# Side-chain changes in a minibinder against a Thermomonosporaceae integron gene cassette protein

The starting design is a 71-residue, three-helix minibinder that lies across a set of strands and neighbouring loops on its target, an integron gene cassette protein.

Target sequence: MSVPEHEAPAVESYVRLRSLEMHLRAHGFATQMVAGSLVVRNMTARSLCGSAGVAGDVISCRPHEDDEGRYWFFTSWQQPIAESDRITDALVMIKGYLGAPA

Starting binder sequence: MNARKRRNFERAKELYKTSPKYRREMLGAVANLRERVRTAKENGDDPDLIKFAEKLLGIHEEVVREAEAEA

Here is the predicted structure of the unmutated complex.
Amino acid sequence: MSVPEHEAPAVESYVRLRSLEMHLRAHGFATQMVAGSLVVRNMTARSLCGSAGVAGDVISCRPHEDDEGRYWFFTSWQQPIAESDRITDALVMIKGYLGAPA
Amino acid sequence: MNARKRRNFERAKELYKTSPKYRREMLGAVANLRERVRTAKENGDDPDLIKFAEKLLGIHEEVVREAEAEA
Repeated sequence: MSVPEHEAPAVESYVRLRSLEMHLRAHGFATQMVAGSLVVRNMTARSLCGSAGVAGDVISCRPHEDDEGRYWFFTSWQQPIAESDRITDALVMIKGYLGAPA
Repeated sequence: MNARKRRNFERAKELYKTSPKYRREMLGAVANLRERVRTAKENGDDPDLIKFAEKLLGIHEEVVREAEAEA
């Protein structure tokens, strides 16, 4: 349950995920928005491992309690990636664990 | 499952068992991911996307099941 207006937090998360999506696509990732979460896949590594080895994740965006409630991107394992205004840092982190697309 | 996914799996189980904050976040994320998969199917999204998301959801659900069984 959201303490702030639940509609406003969803909009804030969505806008930030759309911004990340645009940058990820520019760097060669396949992305899809699915009901407020961002599916990210590195399709260029898929042929080495088949479909079971596709590198990807589902990224969420929400306030980070340990950072004064600033919006951060999180992995599907709930590990912080980067503060949402730091898109370049987020890209570096995501390339690190999903690999850089060709 | 590759080595990175195995490490993430084991780390997630340990955090689930030892951190009430992580446990709440993980349960919320699993519920949200389950709902996202359901919605994607209703909207007729790309079948390969849905299959990827279902696999990821299944792995996360397995972490919860194993962590609770080990607790």

The interface has two main patches. One centres on the target's loop residue Trp77, which is packed by binder Ala12 from helix 1, Met26 from helix 2, and Ile59, His60 and Val63 from helix 3. Binder Tyr22 hydrogen-bonds to the backbone of that tryptophan, His60 hydrogen-bonds to target Ser76, and Glu25 rests on target Gln78.

The other patch lies mostly on the target's strands, where binder Phe52 covers Val39, Arg41, Gly56 and Asp57. Around it, binder Leu49 meets target Gln32 and Val39, binder Leu56 meets target Val58, and binder Arg36 meets target Val34 and Ala35. Apart from both patches, binder Arg4 contacts target Tyr97.

All structures here are predicted, and designs are ranked by a computational score, not by experiment. Every edit is to the binder, and each variant is made from and compared with the best design so far. Close-ups show the old side chain in gray, the new one in orange and target residues in blue.

## 1. E35L

E35L ranked far worse than the starting design. Glu35, on binder helix 2, had no persistent contact with the target, yet with leucine there the binder could no longer be placed reliably. The edit trades a negative charge for a hydrophobic group, but the contacts do not explain the drop.

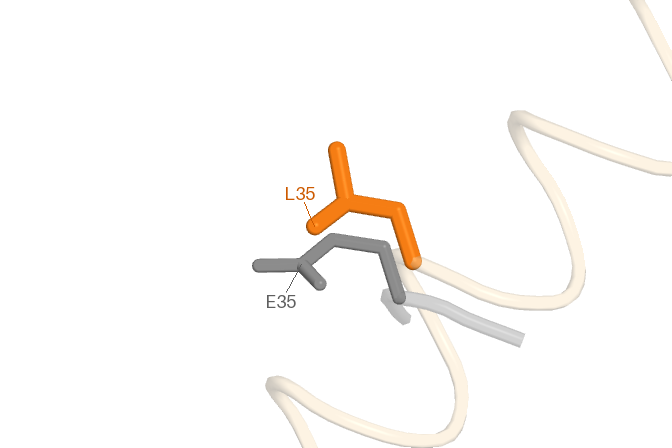
The E35L substitution, with no target residue near enough to be drawn. Only one of the repeated predictions is pictured each time, with dashes for its possible hydrogen bonds; the discussion ignores those that don't recur across predictions.

## 2. K55H

K55H ranked better and became the running best. Lys55, on helix 3, had hydrogen-bonded to the backbone of target Ala52, whereas the shorter histidine made no lasting contact. Elsewhere, binder Arg36 moved off target Ala35 to pack against and hydrogen-bond with target Ser37, and binder Leu49 reached target Arg41. The lysine's bond appears dispensable, and the improvement may reflect a slightly different seating on the strands.

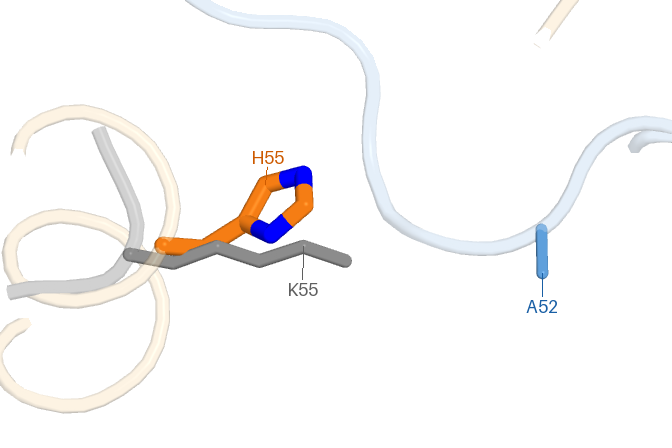
Binder position 55 in K55H, with target Ala52.

## 3. K21H and R36E

K21H with R36E ranked far worse. Both sites are on helix 2, where Lys21 only grazed target Glu65, while Arg36 packed on target Val34 and Ser37 and hydrogen-bonded to the serine. The variant had no dependable pose. A carboxylate may be a poor neighbour for Val34, but either edit could account for the result.

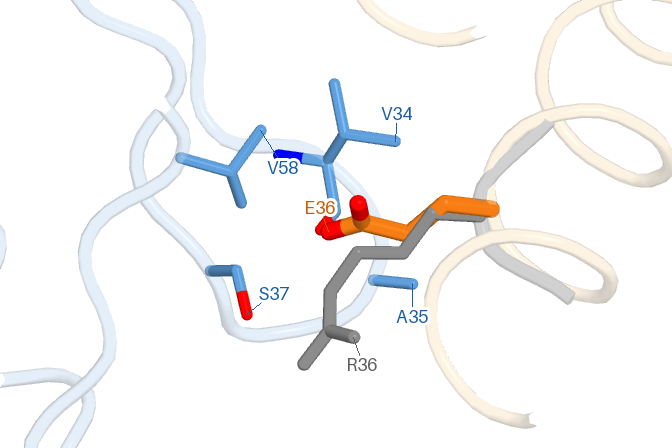
R36E laid onto the earlier design's pose, with target Val34, Ala35, Ser37 and Val58.

## 4. K21A

K21A ranked far worse. Cutting Lys21 back to a methyl group removed only a glancing contact with target Glu65, yet the binder's placement became uncertain. Longer-range attraction between lysine and glutamate may matter, although so slight a contact explains little. The result also means that the drop in trial 3 cannot simply be assigned to R36E.

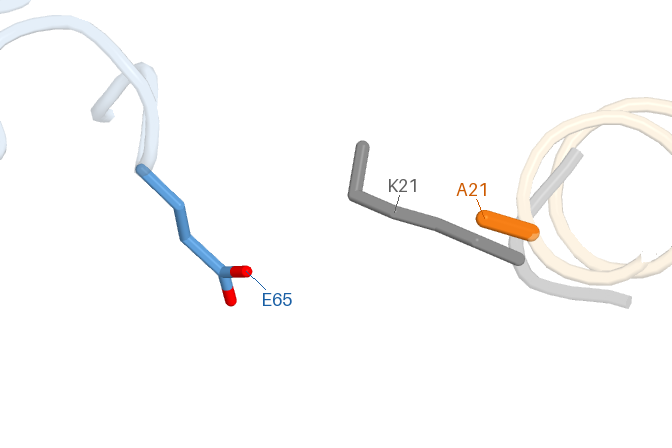
Binder position 21 in K21A, with target Glu65.

## 5. M26L and D48Q

M26L with D48Q ranked far worse. Met26, on helix 2, had packed on target Trp77, but leucine only brushed Ser76, Trp77 and Gln78. On helix 3, Asp48 and its glutamine replacement both barely reached target Arg41. Binder Arg11 gained a hydrogen bond to target Gln79, and binder Glu25 a salt bridge to target Arg62, without rescuing the rank. The shorter, branched leucine may fit the indole ring less well than flexible methionine, though the lost charge at 48 could also contribute.

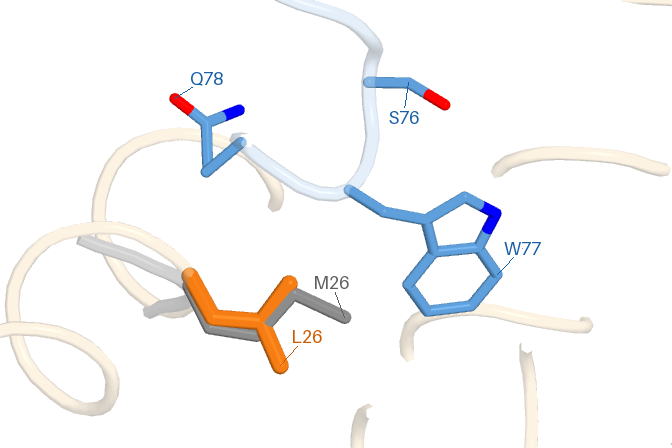
Binder position 26 in M26L, with target Ser76, Trp77 and Gln78.

## 6. F52Q

F52Q ranked far worse. The ring of Phe52 projected from helix 3 onto target Val39, Arg41, Gly56 and Asp57, and with glutamine no reliable complex was predicted. Glycine leaves the target's backbone exposed, offering a surface that a broad hydrophobic group can cover. A polar amide is probably a poor substitute there.

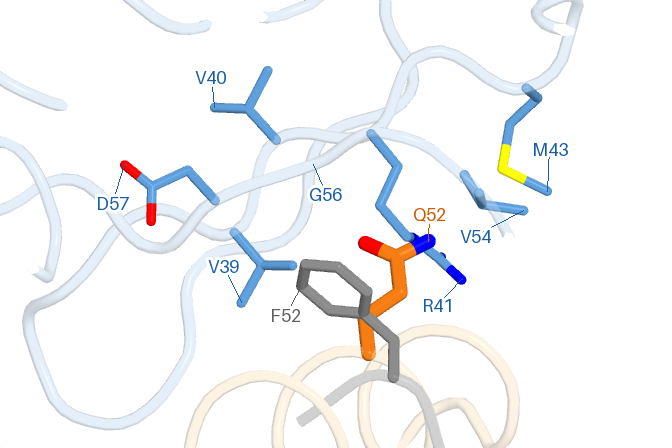
F52Q laid onto the earlier design's pose, with target Val39, Val40, Arg41, Met43, Val54, Gly56 and Asp57.

## 7. F52T

F52T ranked far worse, again leaving the binder without a settled position. Threonine is small, partly polar and branched close to the backbone. It probably cannot span the surface from target Val39 to Gly56 that phenylalanine covered, and it is also less favourable in a helix.

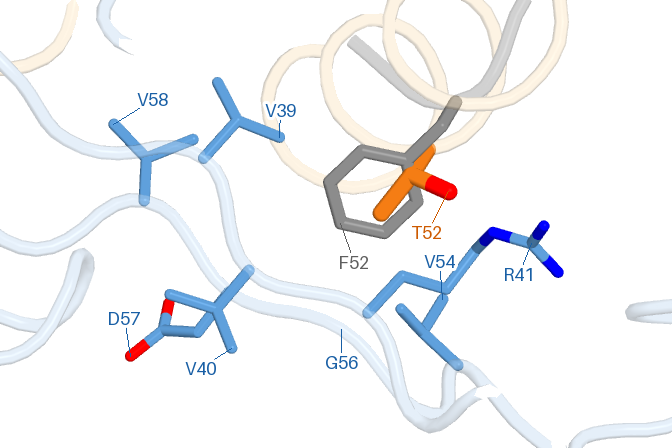
Binder position 52 in F52T, with target Val39, Val40, Arg41, Val54, Gly56, Asp57 and Val58.

## 8. A12G and F52L

A12G with F52L ranked far worse and gave no trustworthy pose. The pair alters both patches. Glycine removes the methyl group that Ala12 placed on target Trp77 and tends to loosen helices, while leucine offers the target's strands less reach and surface than Phe52 did. Either change is a plausible cause, and their effects cannot be separated.

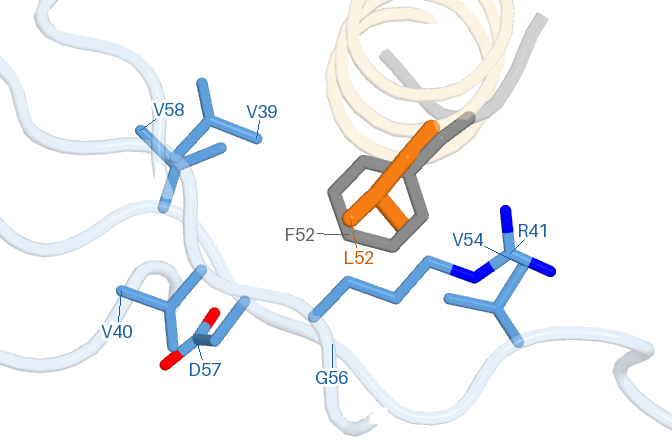
Binder position 52 in F52L, with target Val39, Val40, Arg41, Val54, Gly56, Asp57 and Val58.

## 9. L49D

L49D ranked far worse. Leu49, one helical turn from Phe52, had packed against target Gln32, Val39 and Arg41. Aspartate might in principle pair with that arginine, but the prediction found no convincing placement. The site seems to need nonpolar packing, and a carboxylate against Val39 would be costly to strip of water.

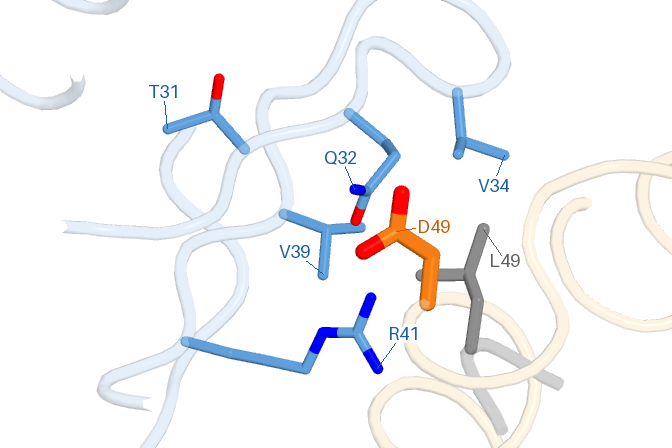
L49D laid onto the earlier design's pose, with target Thr31, Gln32, Val34, Val39 and Arg41.

## 10. F52I

F52I ranked far worse. The phenylalanine's packing around target Val39 and Gly56 gave way to an uncertain pose. Because isoleucine is strongly hydrophobic, this single edit suggests that hydrophobicity alone is insufficient at position 52. Reach and shape probably matter too, and a compact, β-branched side chain offers little extension from the helix.

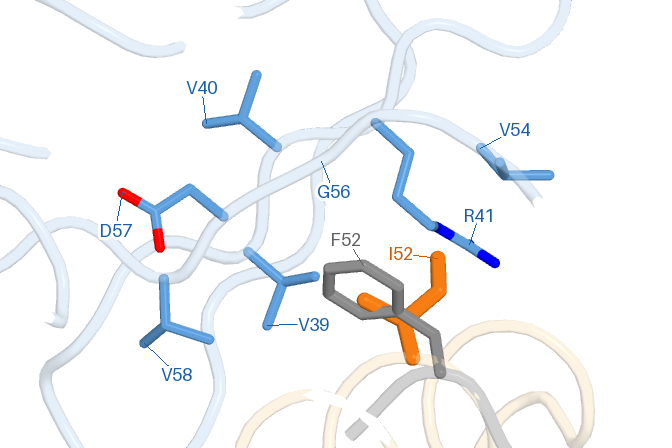
Binder position 52 in F52I, with target Val39, Val40, Arg41, Val54, Gly56, Asp57 and Val58.

## 11. E35L and K51A

E35L with K51A ranked better and became the running best. Neither position 35 on helix 2 nor position 51 on helix 3 held a consistent target contact before or after the change. The new contacts arose elsewhere, with binder Thr39 packing on target Val34 and binder Asp46 forming a salt bridge to target Arg41, which suggests an indirect effect on seating.

E35L alone had ranked far worse in trial 1, but that design also lacked His55. The effect of Leu35 may therefore depend on its background, and neither edit can take sole credit.

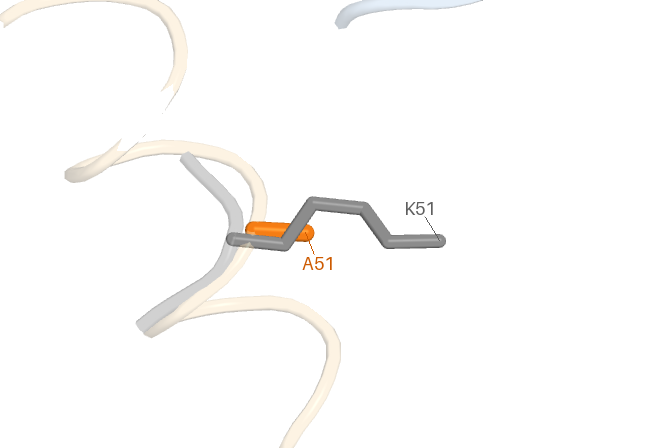
The K51A substitution, with no target residue near enough to be drawn.

## 12. V63K

V63K ranked far worse. Val63, on helix 3, was part of the cluster around target Trp77, and with lysine the binder had no well-defined pose. Although lysine can lie against an aromatic ring, here it probably brings a long, charged group into a space better suited to compact nonpolar packing.

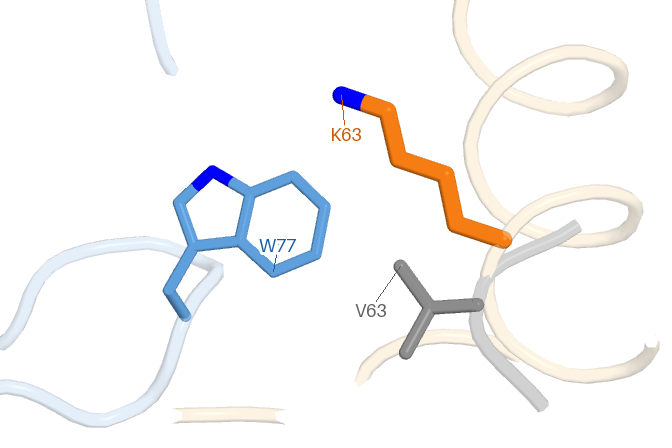
V63K laid onto the earlier design's pose, with target Trp77.

## 13. R36I

R36I ranked far better and became the running best. Arg36 had packed on target Val34 and Ser37, with hydrogen bonds to Ser37 and to the backbone of target Ala35. Isoleucine gave up those bonds, kept the contact with Val34 and added packing on target Val58. Binder Asn32, a turn away on helix 2, took over hydrogen bonding to Ser37.

This edit was made alone, so the improvement belongs to it. The likely reason is that a branched hydrocarbon suits the two valines better than a flexible, charged arginine, while the serine still has a polar partner.

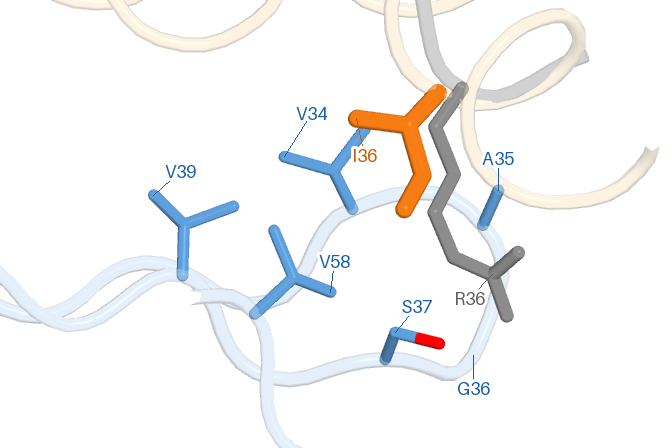
Binder position 36 in R36I, with target Val34, Ala35, Gly36, Ser37, Val39 and Val58.

## 14. L35V and V63Y

L35V with V63Y ranked worse. Binder Leu35 by now packed on target Ala35, which the shorter valine hardly reached. Tyr63 still lay against target Trp77, as Val63 had. Binder Phe9 gained packing on Trp77 and binder Lys21 on target Glu65, but binder Ile36 lost target Val58. Thinner packing along helix 2 may explain the decline, whether caused by the smaller residue at 35 or by the bulkier one at 63 shifting the binder.

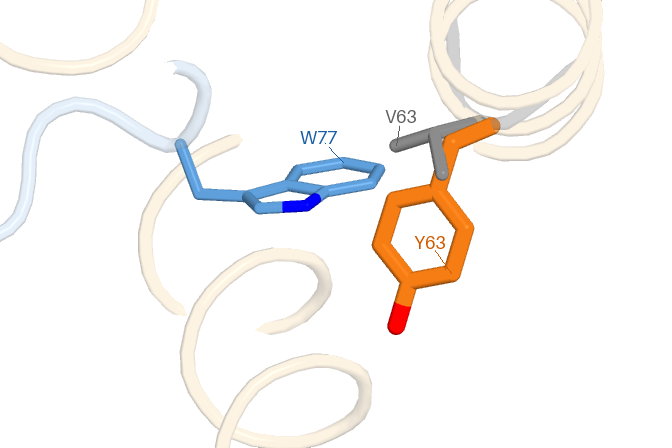
Binder position 63 in V63Y, with target Trp77.

## 15. E25D and H55I

E25D with H55I ranked about the same, so the running best was retained. On helix 2, Asp25 kept both the salt bridge to target Arg62 and the packing on target Gln78 made by Glu25. His55 had come to pack on target Ala52, and isoleucine did likewise. Binder Lys21 packed on target Glu65 but also approached the like charge of Arg62. The level ranking is consistent with both replacements filling the existing roles.

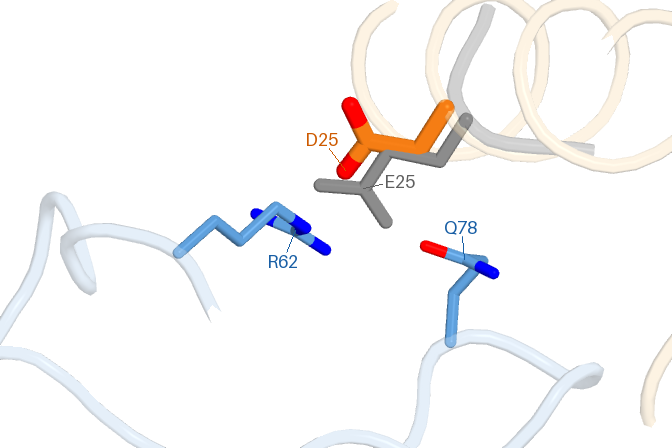
Binder position 25 in E25D, with target Arg62 and Gln78.

## 16. E25R and F52M

E25R with F52M ranked about the same and did not displace the running best. Arg25 lost the salt bridge to target Arg62 and packed against it despite their like charges. It kept target Gln78 and formed a salt bridge to target Glu65, as did binder Lys21. With both charges available on the target, one pairing may substitute for another.

Met52 held on to target Arg41 and Gly56 but lost Val39 and Asp57. Its long, nonpolar chain may partly stand in for the ring, although the second edit and the changed background limit comparison with earlier trials at 52.

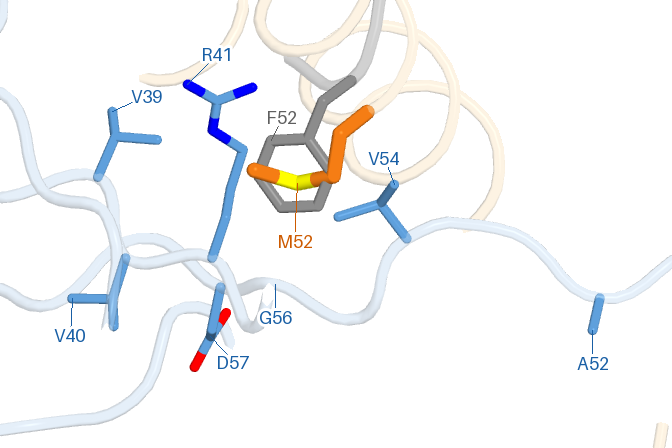
Binder position 52 in F52M, with target Val39, Val40, Arg41, Ala52, Val54, Gly56 and Asp57.

## 17. N2R and D46E

N2R with D46E ranked about the same, leaving the running best in place. Position 2, at the binder's N-terminus, had no regular target contact as either residue. In the loop before helix 3, Glu46 preserved the salt bridge that Asp46 made with target Arg41. The loop and the arginine are probably flexible enough to absorb an extra methylene group.

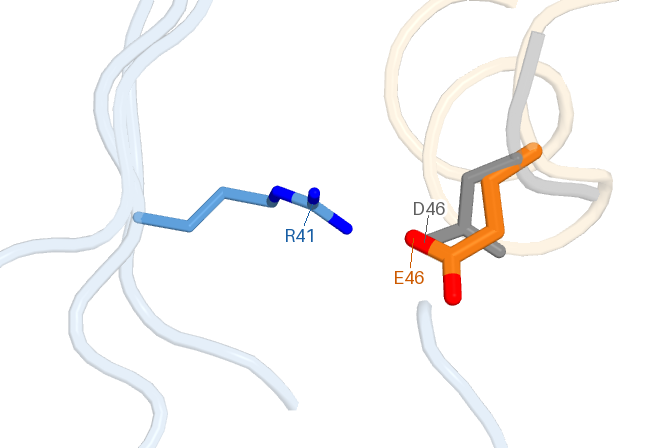
Binder position 46 in D46E, with target Arg41.

## 18. D45A and F52W

D45A with F52W ranked about the same, and the running best stood. Alanine removed the hydrogen bond from binder loop residue Asp45 to target Gln32. Trp52 kept the phenylalanine's contacts, extended onto target Ala52, Val54 and Val58, and hydrogen-bonded to the Val54 backbone. Binder Asp48 gained packing on target Ser51, while binder Leu56 lost target Asp57. The site appears to have room for a larger ring, but any benefit may have been offset by the losses.

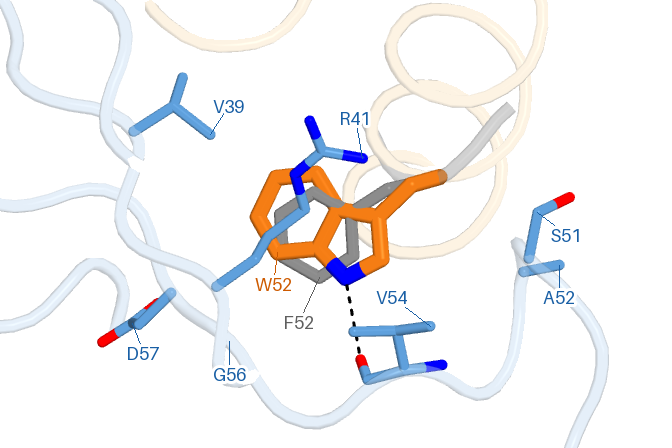
Binder position 52 in F52W, with target Val39, Arg41, Ser51, Ala52, Val54, Gly56 and Asp57.

## The best design and what the target favours

The best design overall came from trial 13 and carries E35L, R36I, K51A and K55H. It ranked far better than the start, and its interface is predicted with confidence.

Final binder sequence: MNARKRRNFERAKELYKTSPKYRREMLGAVANLRLIVRTAKENGDDPDLIAFAEHLLGIHEEVVREAEAEA

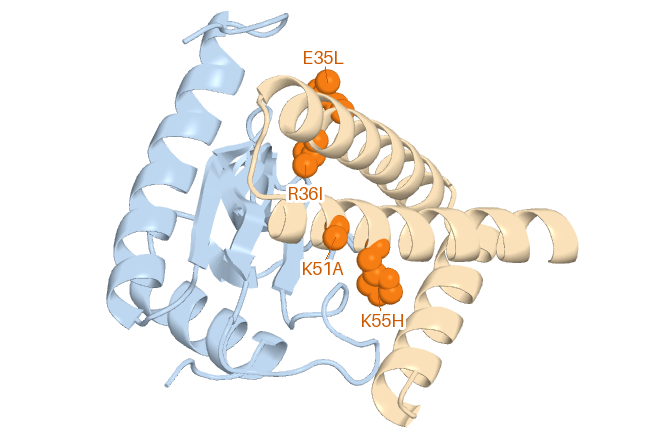
The final complex, with the target in pale blue, the binder in pale orange and side chains that differ from the start as orange spheres.

On the target's strands, the predictions favour hydrophobic coverage. The clearest case is isoleucine at binder position 36, against target Val34 and Val58, flanked by binder Leu33, Leu35, Thr39 and Leu56. Binder position 49 favours leucine over a carboxylate. Position 52 appears to need a large or long nonpolar side chain over target Gly56 and Arg41. Phenylalanine serves, and methionine and tryptophan held rank in paired edits, whereas every variant with glutamine, threonine, isoleucine or leucine there ranked far worse.

Around target Trp77, the predictions favour keeping the cluster of binder Ala12, Met26, Ile59, His60 and Val63, with hydrogen bonds from Tyr22 and His60 to the target loop. Lysine at 63 is best avoided, and Gly12, Leu26 and Tyr63 each appeared only in lower-ranked pairs.

The polar rim allows more variety. Binder Asn32 meets target Ser37, either acid at binder position 46 pairs with target Arg41, and position 25 can carry an acid for target Arg62 or an arginine for target Glu65. Binder Lys21 is worth keeping despite its slight contact, since both variants that replaced it ranked far worse. Overall, the predictions favour well-fitted nonpolar side chains on both patches, with charged groups kept to the edges.